# A helical minibinder against a Dabb family protein

A valine near the end of a target helix, next to an arginine, offered a small greasy foothold on an otherwise largely polar surface. The target was a Dabb family protein from a Chloroflexaceae bacterium, and the binder was a 79-residue helical miniprotein. All structures were computer models, and every effect on binding was predicted from them rather than measured.

Target sequence: MIRHMVLFRRHPDASDHQIAALLAMLRKLPETIPEIRSFEVANDEVGSDRSATFGLLSHFDDMAALRRYQEHPDHQAVVAHIRVLTEWSRTWDYTVETSESSETCDA

Starting binder: NDEDDLEILILELFGYAYSKKGSPEEVAKEAAARLKKIKRIDDKQKERVKRLKERLKSVAGSFGGSAEVLFAVIDEVLQ

In silico complex, binder last:
Amino acid sequence: MIRHMVLFRRHPDASDHQIAALLAMLRKLPETIPEIRSFEVANDEVGSDRSATFGLLSHFDDMAALRRYQEHPDHQAVVAHIRVLTEWSRTWDYTVETSESSETCDA
Amino acid sequence: NDEDDLEILILELFGYAYSKKGSPEEVAKEAAARLKKIKRIDDKQKERVKRLKERLKSVAGSFGGSAEVLFAVIDEVLQ
């Protein structure tokens, strides 16, 4: 299973309403993109000078599923909004084990 | 009654153009139908739309004709 994490910093010119609309668009992606196993979008609650503004945590079966998600037209439309409404974004993608896999670990 | 309804509409049309869901002709038709219904914008809204357009142009980069068509329709709204 692949965990896909993204942190975003809002652009100085983005309004609260524009950011809320972007978050709503992100939250709708699971409705149309079957590769998404789980998808959580949340605002940062600390608000320090090192903080992002919001982020997502998601899971996919494998790297091929992640790639199909990223190439999906509905995702591409959201990317256009992200590029305009965020100052920066950073991704972190890595493999996670299922709970069943953890039981097979050697002593 | 939200003050940035026009900007959200422009962003929706930009996403449509960027996703390649429509040809340049289809983008132009959708933009004309939706943006030209805006009867009146004040000077504050015009300035915000101009700033948004410049940001869109910097982001659009190389994805070409659909974005250029949208920018032309935005320019007509700004007159």
């Amino acid at each position: 299973m692949i965990r896909h994490m993204v942190l975003f910093r809002r652009h100085p010119d983005a309004s609260d309403h524009q950011i809320a609309a972007l978050l709503a668009m992100l939250r709708k992606l699971p409705e149309t993109i079957p590769e998404i196993r789980s998808f959580e979008v949340a605002n940062d609650e600390v608000g320090s000078d090192r903080s992002a503004t919001f982020g997502l945590l998601s899971h996919f079966d494998d790297m091929a599923a992640l790639r199909r998600y990223q190439e999906h037209p509905d995702h591409q439309a959201v990317v256009a909004h992200i590029r305009v409404l965020t100052e920066w974004s950073r991704t972190w993608d890595y493999t996670v084990e299922t709970s069943e896999s953890s039981e097979t670990c050697d002593a | 009654n939200d003050e940035d309804d026009l900007e959200i509409l422009i962003l929706e049309l930009f996403g449509y153009a960027y996703s390649k869901k429509g040809s340049p002709e289809e983008v132009a038709k959708e933009a004309a139908a939706r943006l030209k219904k805006i009867k009146r914008i004040d000077d504050k809204q015009k300035e915000r739309v101009k700033r948004l357009k410049e940001r869109l142009k910097s982001v659009a980069g190389s994805f070409g004709g659909s974005a250029e068509v949208l920018f032309a329709v935005i320019d007509e709204v700004l007159q």

The binder's first helix lay across target His17 and Gln18 and the helical stretch from Pro73 to Leu85. Its third helix reached target Asp13, Arg83 and that valine, Val84. Each design was built on the best one so far, called the reference, and compared with it.

## The first helix, facing His17, Gln18 and His81

Carrying E12N, the binder was predicted to bind the target more readily. Binder Glu12 had only grazed target His81, whereas Asn12 hydrogen-bonded to it. The shorter, neutral amide probably suited the histidine ring better, and this design became the reference.

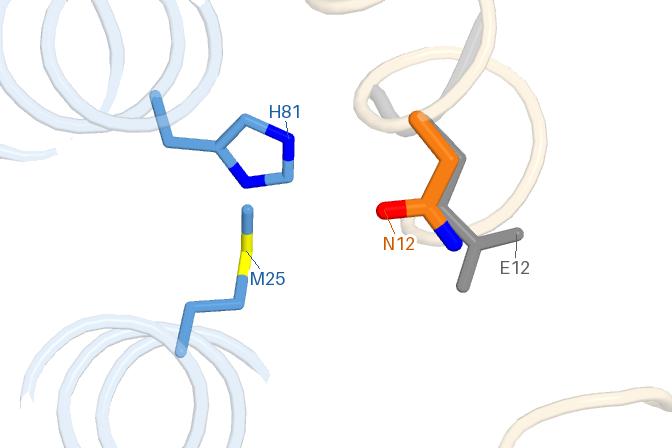
E12N near target Met25 and His81, with the old side chain in gray, the new one in orange and target residues in blue. Throughout, dashed lines are the polar contacts of just the one model drawn; a bond that most other predictions lack is treated as absent in the text.

In the I8L/N12P/V59A variant, predicted binding was far weaker than in the reference. No reliable pose emerged. In the reference, binder Ile8 had rested against target His17, Asn12 had bonded to His81, and Val59 had met Arg83. Proline lacks a backbone NH and disrupts helices, making it the likeliest culprit, though it was not tested alone.

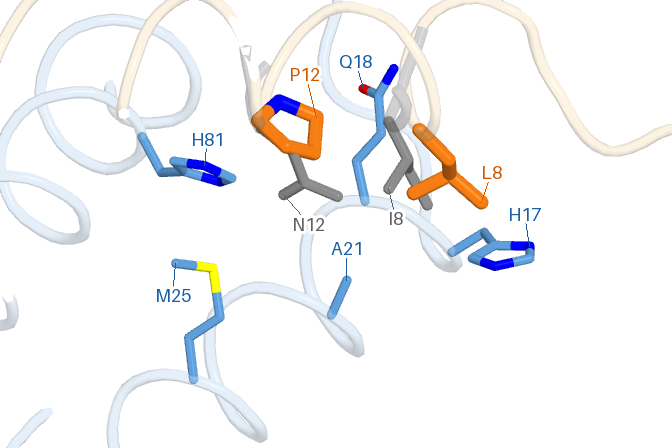
I8L and N12P laid onto the earlier pose, near target His17, Gln18 and His81.

With I8F/L11R/R48Y, predicted binding weakened sharply. The model could not place this binder with confidence. Binder Leu11 had nestled against target Gln18, Val84 and Leu85, so arginine put a charge into a largely hydrophobic contact. Phe8 added bulk beside target His17, and Tyr48 replaced an arginine bonded to the backbone of target Asp13. Any of these could have contributed.

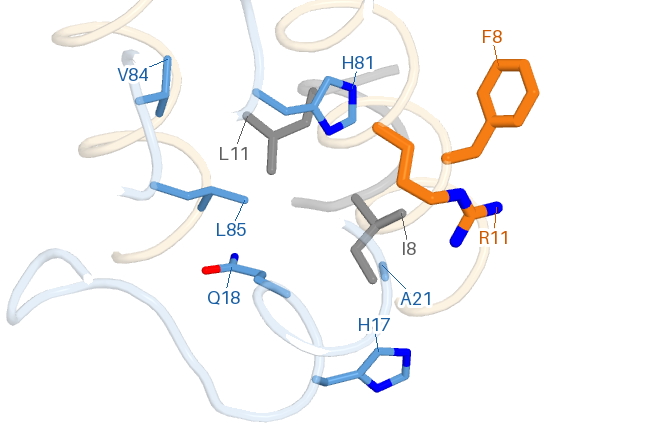
L11R and I8F laid onto the earlier pose, near target His17, Gln18, Val84 and Leu85.

Introduced together, E7L/I8K/N12K severely compromised the predicted affinity. The binding mode became uncertain. Leucine could not reproduce binder Glu7's hydrogen bond to target Gln18, while long, charged lysines replaced the residues facing target His17 and His81.

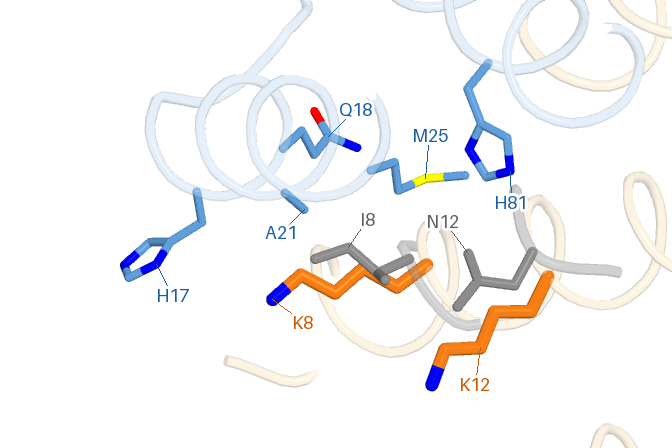
I8K and N12K near target His17, Gln18 and His81.

## The site's edges and the Val84 patch

D4E/L56M/A72R gave a binder that was likely much tighter than the reference. Binder Asp4 had no stable contact in the reference, but the longer Glu4 reached target His17. Met56 lay against target Val84 as Leu56 had, and position 72 stayed clear of the target. Binder Asn12 actually lost its bond to target His81, so the contacts did not fully explain a gain this large. All three mutations were carried forward.

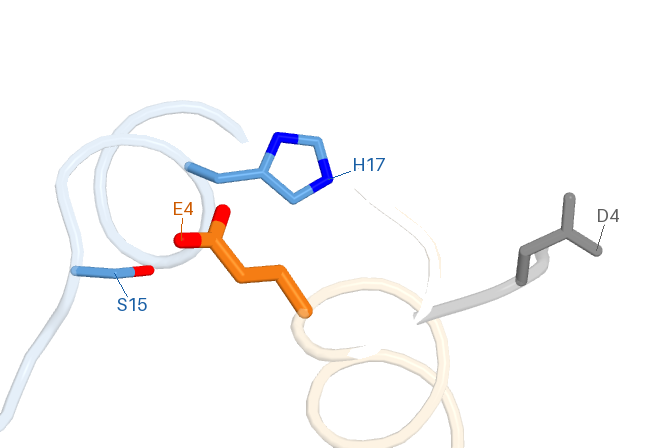
D4E near target Ser15 and His17, with the old binder laid onto the new pose.

As a variant of the reference, E7N/R55N/M56I was predicted to be a far weaker binder. It found no convincing pose. Binder Arg55 had lain along target Val84 and bonded to the backbone of Arg83 and Thr86, a span probably beyond asparagine. The design also shortened binder residue 7, the partner of target Gln18, and put a branched isoleucine where flexible Met56 had met target Val84.

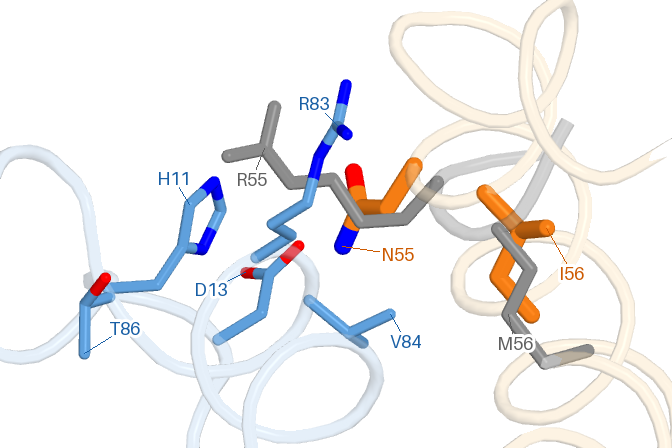
R55N and M56I laid onto the earlier pose, near target Arg83, Val84 and Thr86.

Bearing L11Y/G15I/R55N, the binder was expected to bind much less readily. Its placement was unresolved. Binder Gly15 had sat just off target Ala77, Ala80 and His81, where isoleucine may have been too large. Tyrosine could likewise have crowded binder Leu11's place beside target Val84 and Leu85, and the reach of binder Arg55 was again removed.

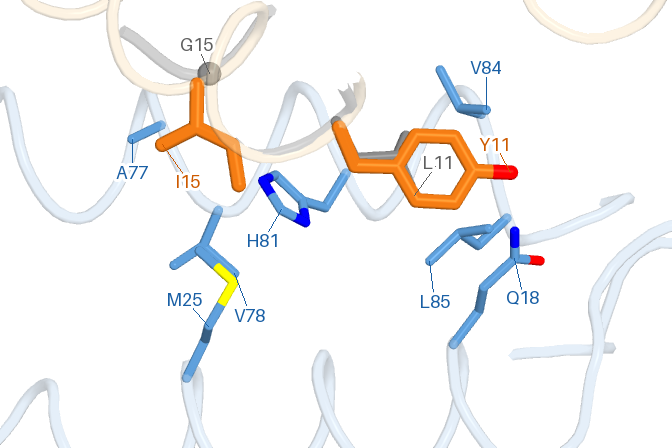
L11Y and G15I laid onto the earlier pose, near target Ala77, His81, Val84 and Leu85.

In the D2S/F63R/V77L variant, modelled binding was stronger than in the reference. Binder positions 2 and 77 made no lasting target contact before or after, and Arg63 only brushed target Gln76, which Phe63 had not engaged. Elsewhere, binder Ser19 shifted from target Pro73 to Gln76 and Tyr18 left Gln76, while Lys21 settled against target Asp74 and Val59 against Val84. The benefit may have been indirect. This design became the reference.

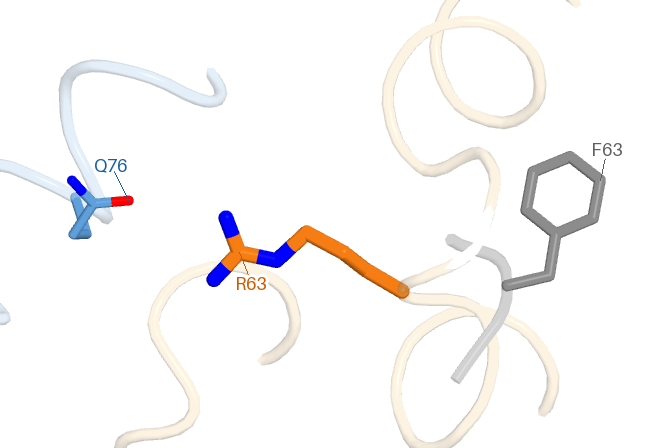
F63R beside target Gln76.

## Around Gln18 and the Arg83–Val84 pair

With E7I, predicted binding weakened. Binder Ile7 still touched target Gln18 but could not accept the hydrogen bond that Glu7 had. Binder Glu4 and Asn12 gained hydrogen bonds, while Lys21, Arg48 and Met56 lost target contacts. Nonpolar contact appeared to be a poor substitute for a polar partner to the glutamine.

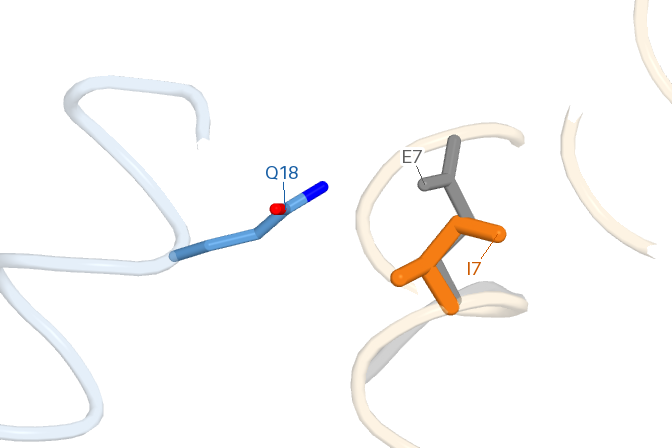
E7I beside target Gln18.

Introduced alone, R55Y greatly compromised the computed affinity. No trustworthy complex was obtained. Binder Arg55 had leaned on target His11 in this reference and had bonded to target backbone in earlier models. A rigid, neutral ring probably could not replace a flexible, positive side chain near the carbonyls at the end of the target helix.

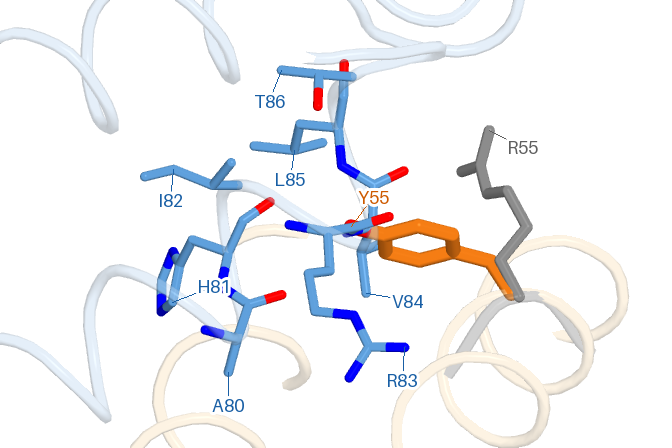
R55Y laid onto the earlier pose, near target Arg83, Val84, Leu85 and Thr86.

I8L/R34L/D42S left the binder likely on par with the reference. Binder Leu8 kept Ile8's contacts with target His17 and Gln18 and also reached Ala21. Binder positions 34 and 42 stayed out of the interface, and Arg51 drew against target Asp13. The added contacts brought no clear gain, and the mutations were not kept.

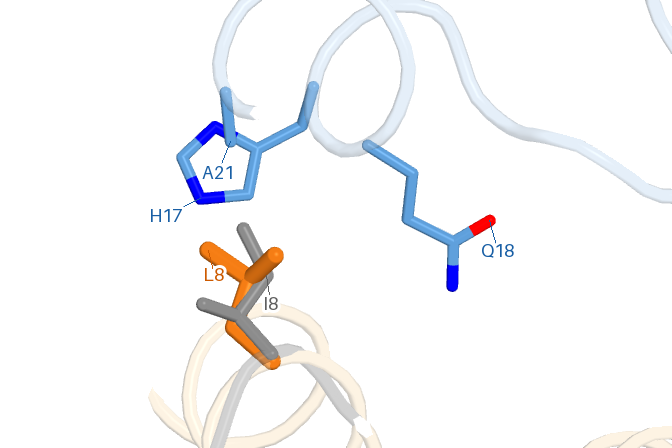
I8L near target His17, Gln18 and Ala21.

The E7A variant was predicted to be a weaker binder. Binder Ala7 scarcely reached target Gln18, and the hydrogen bond was gone. Binder Ile8 also lost touch with that glutamine, and Arg48 and Met56 lost their target contacts. Since both a small and a larger nonpolar residue fell short, the glutamate's hydrogen bond was probably what mattered.

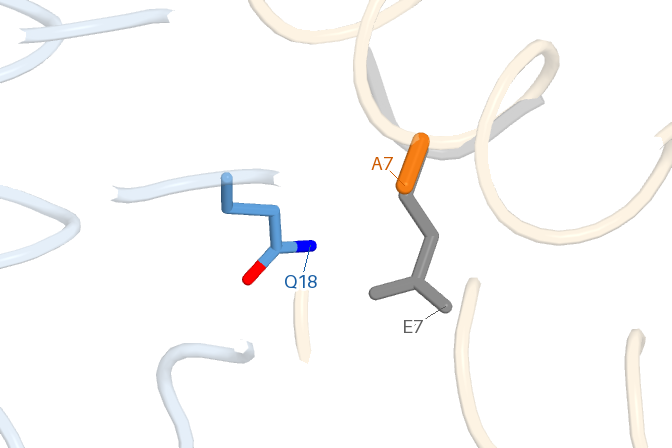
E7A beside target Gln18.

Given E4H/I8Q/V59D, the binder was predicted to bind far less readily. Binder His4 gained contact with target His17, which Glu4 did not steadily touch in this reference, but Gln8 kept only a faint hold where Ile8 had fitted against target His17 and Gln18. Binder Asp59 formed a salt bridge with target Arg83, yet gave up Val59's backbone hydrogen bond to it and contact with Val84. Binder Tyr18 also lost its bond to target Arg83. The salt bridge apparently could not repay the lost contacts.

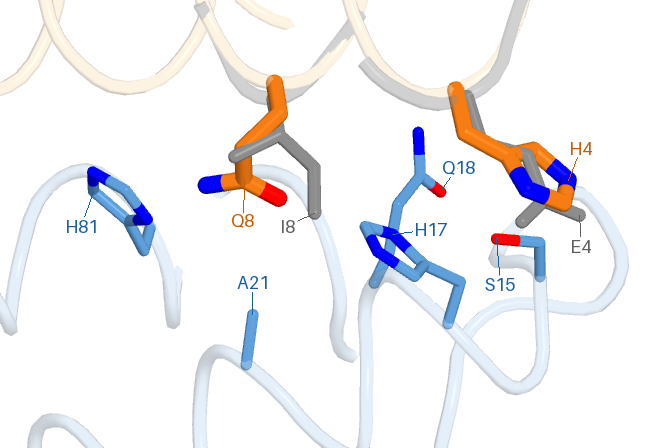
I8Q and E4H near target Ser15, His17, Gln18 and Ala21.

## The face from Gln76 to Arg83

In the Y18H variant, predicted binding was about as strong as in the reference. Binder His18 still covered target Ala80 but lacked Tyr18's hydrogen bond to Arg83. Binder Ser19 and Lys20 moved toward target Pro73, and Lys20 gained a backbone bond with Gln76, perhaps offsetting losses at target Asp74 and Ala77. The tyrosine's bond seemed dispensable, but the reference was retained.

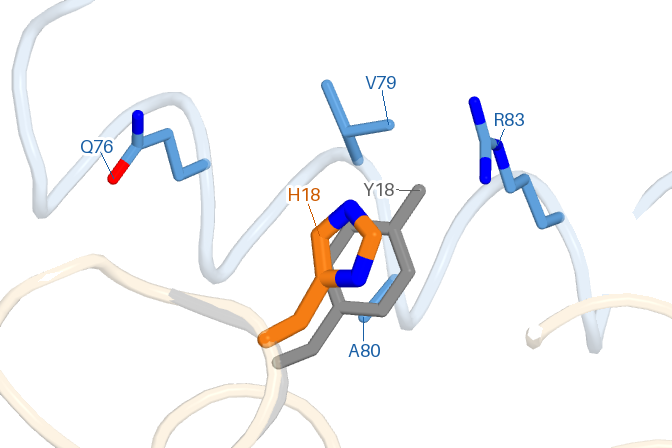
Y18H near target Gln76, Val79, Ala80 and Arg83.

With I8L/G15A/V59A/V69P, predicted binding improved. Binder Leu8 again extended to target Ala21, and Ala15 met target Ala77 where glycine had hardly touched. Binder Ala59 kept its backbone bond and contact with target Arg83 but let go of Val84, and position 69 remained off the interface. Binder Asn12 and Arg63 bonded to target His81 and Gln76 respectively, while Leu11 lost its backbone bond to His81 and Tyr18 traded its bond to Arg83 for packing.

Alanine 15 plausibly filled a small gap and steadied the binder helix, though no mutation was isolated. All four were kept. Their inclusion of I8L and V59A strengthened the suspicion that Pro12 had caused the earlier collapse.

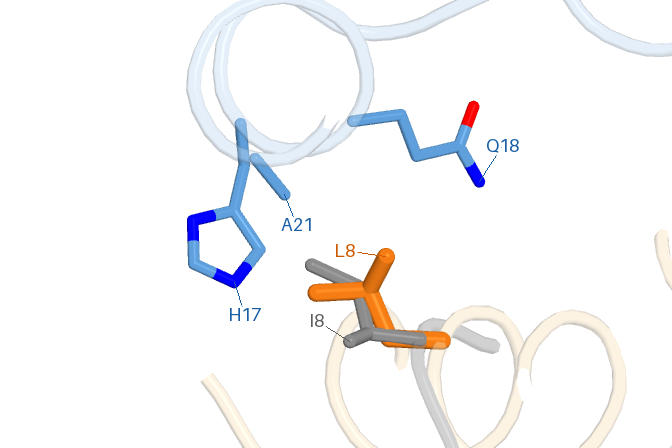
I8L against target His17, Gln18 and Ala21.

Introduced into this reference, Y18W compromised the predicted affinity. Binder Trp18 retained Tyr18's contacts with target Val79, Ala80 and Arg83 and added packing and hydrogen bonds at Gln76, while binder Lys21 lost its packing against target Asp74. The richer contacts did not explain the decline, although the larger ring may have displaced the neighboring loop.

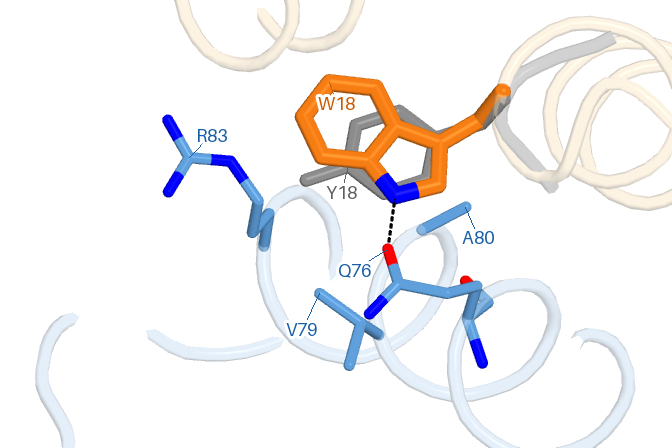
Y18W near target Gln76, Val79, Ala80 and Arg83.

E7Y/L52Q/A59D produced a binder that was likely far looser than the reference. The model settled on no dependable pose. Tyrosine replaced the binder glutamate bonded to target Gln18, glutamine replaced a binder leucine at the fringe of target Val84, and aspartate again brought charge to binder position 59, beside target Arg83. Their separate costs were unknown.

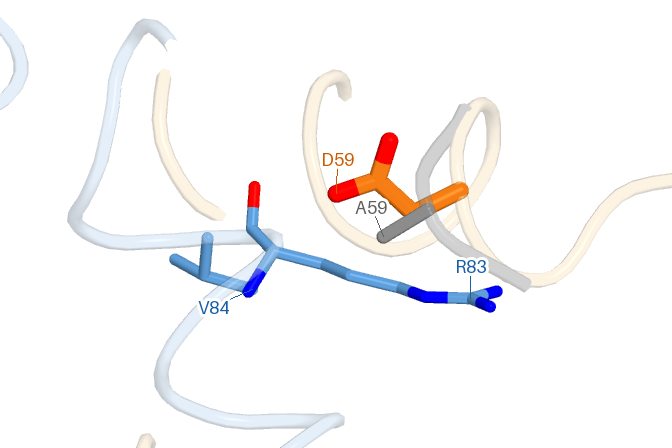
A59D near target Arg83 and Val84.

## The whole interface

The best design was the one completed by I8L/G15A/V59A/V69P, which also carried E12N, D4E/L56M/A72R and D2S/F63R/V77L. It had a confidently modelled interface and was predicted to bind far better than the starting binder.

Final binder: NSEEDLELLILNLFAYAYSKKGSPEEVAKEAAARLKKIKRIDDKQKERVKRLKERMKSAAGSRGGSAEPLFRVIDELLQ

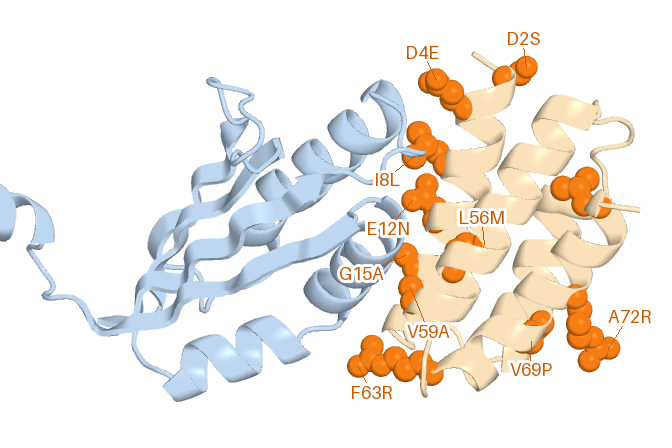
The final complex, with the target in pale blue, the binder in pale orange and side chains that differ from the start as orange spheres.

The predictions favored a hydrophobic center, with binder Leu11, Phe14 and Met56 around target Val84, and leucine or isoleucine at binder position 8 against target His17 and Gln18. Small residues suited binder position 15, facing target Ala77, and alanine or valine suited position 59, facing Arg83. At binder position 18, tyrosine or histidine covered target Ala80, whereas tryptophan was disfavored.

Around that center, single mutations supported binder Glu7 for target Gln18, Asn12 for target His81, and Arg55 near target His11 and Val84. Binder Lys21 paired with target Asp74, Arg48 and Arg51 with Asp13, and Arg63 with Gln76, though none was tested alone.

The predictions argued most directly against nonpolar residues at binder position 7 and tyrosine at 55. With less certainty, because the mutations came in groups, they also argued against proline at 12, bulk at 11 or 15, and polar or charged side chains at 8, 11 or 59.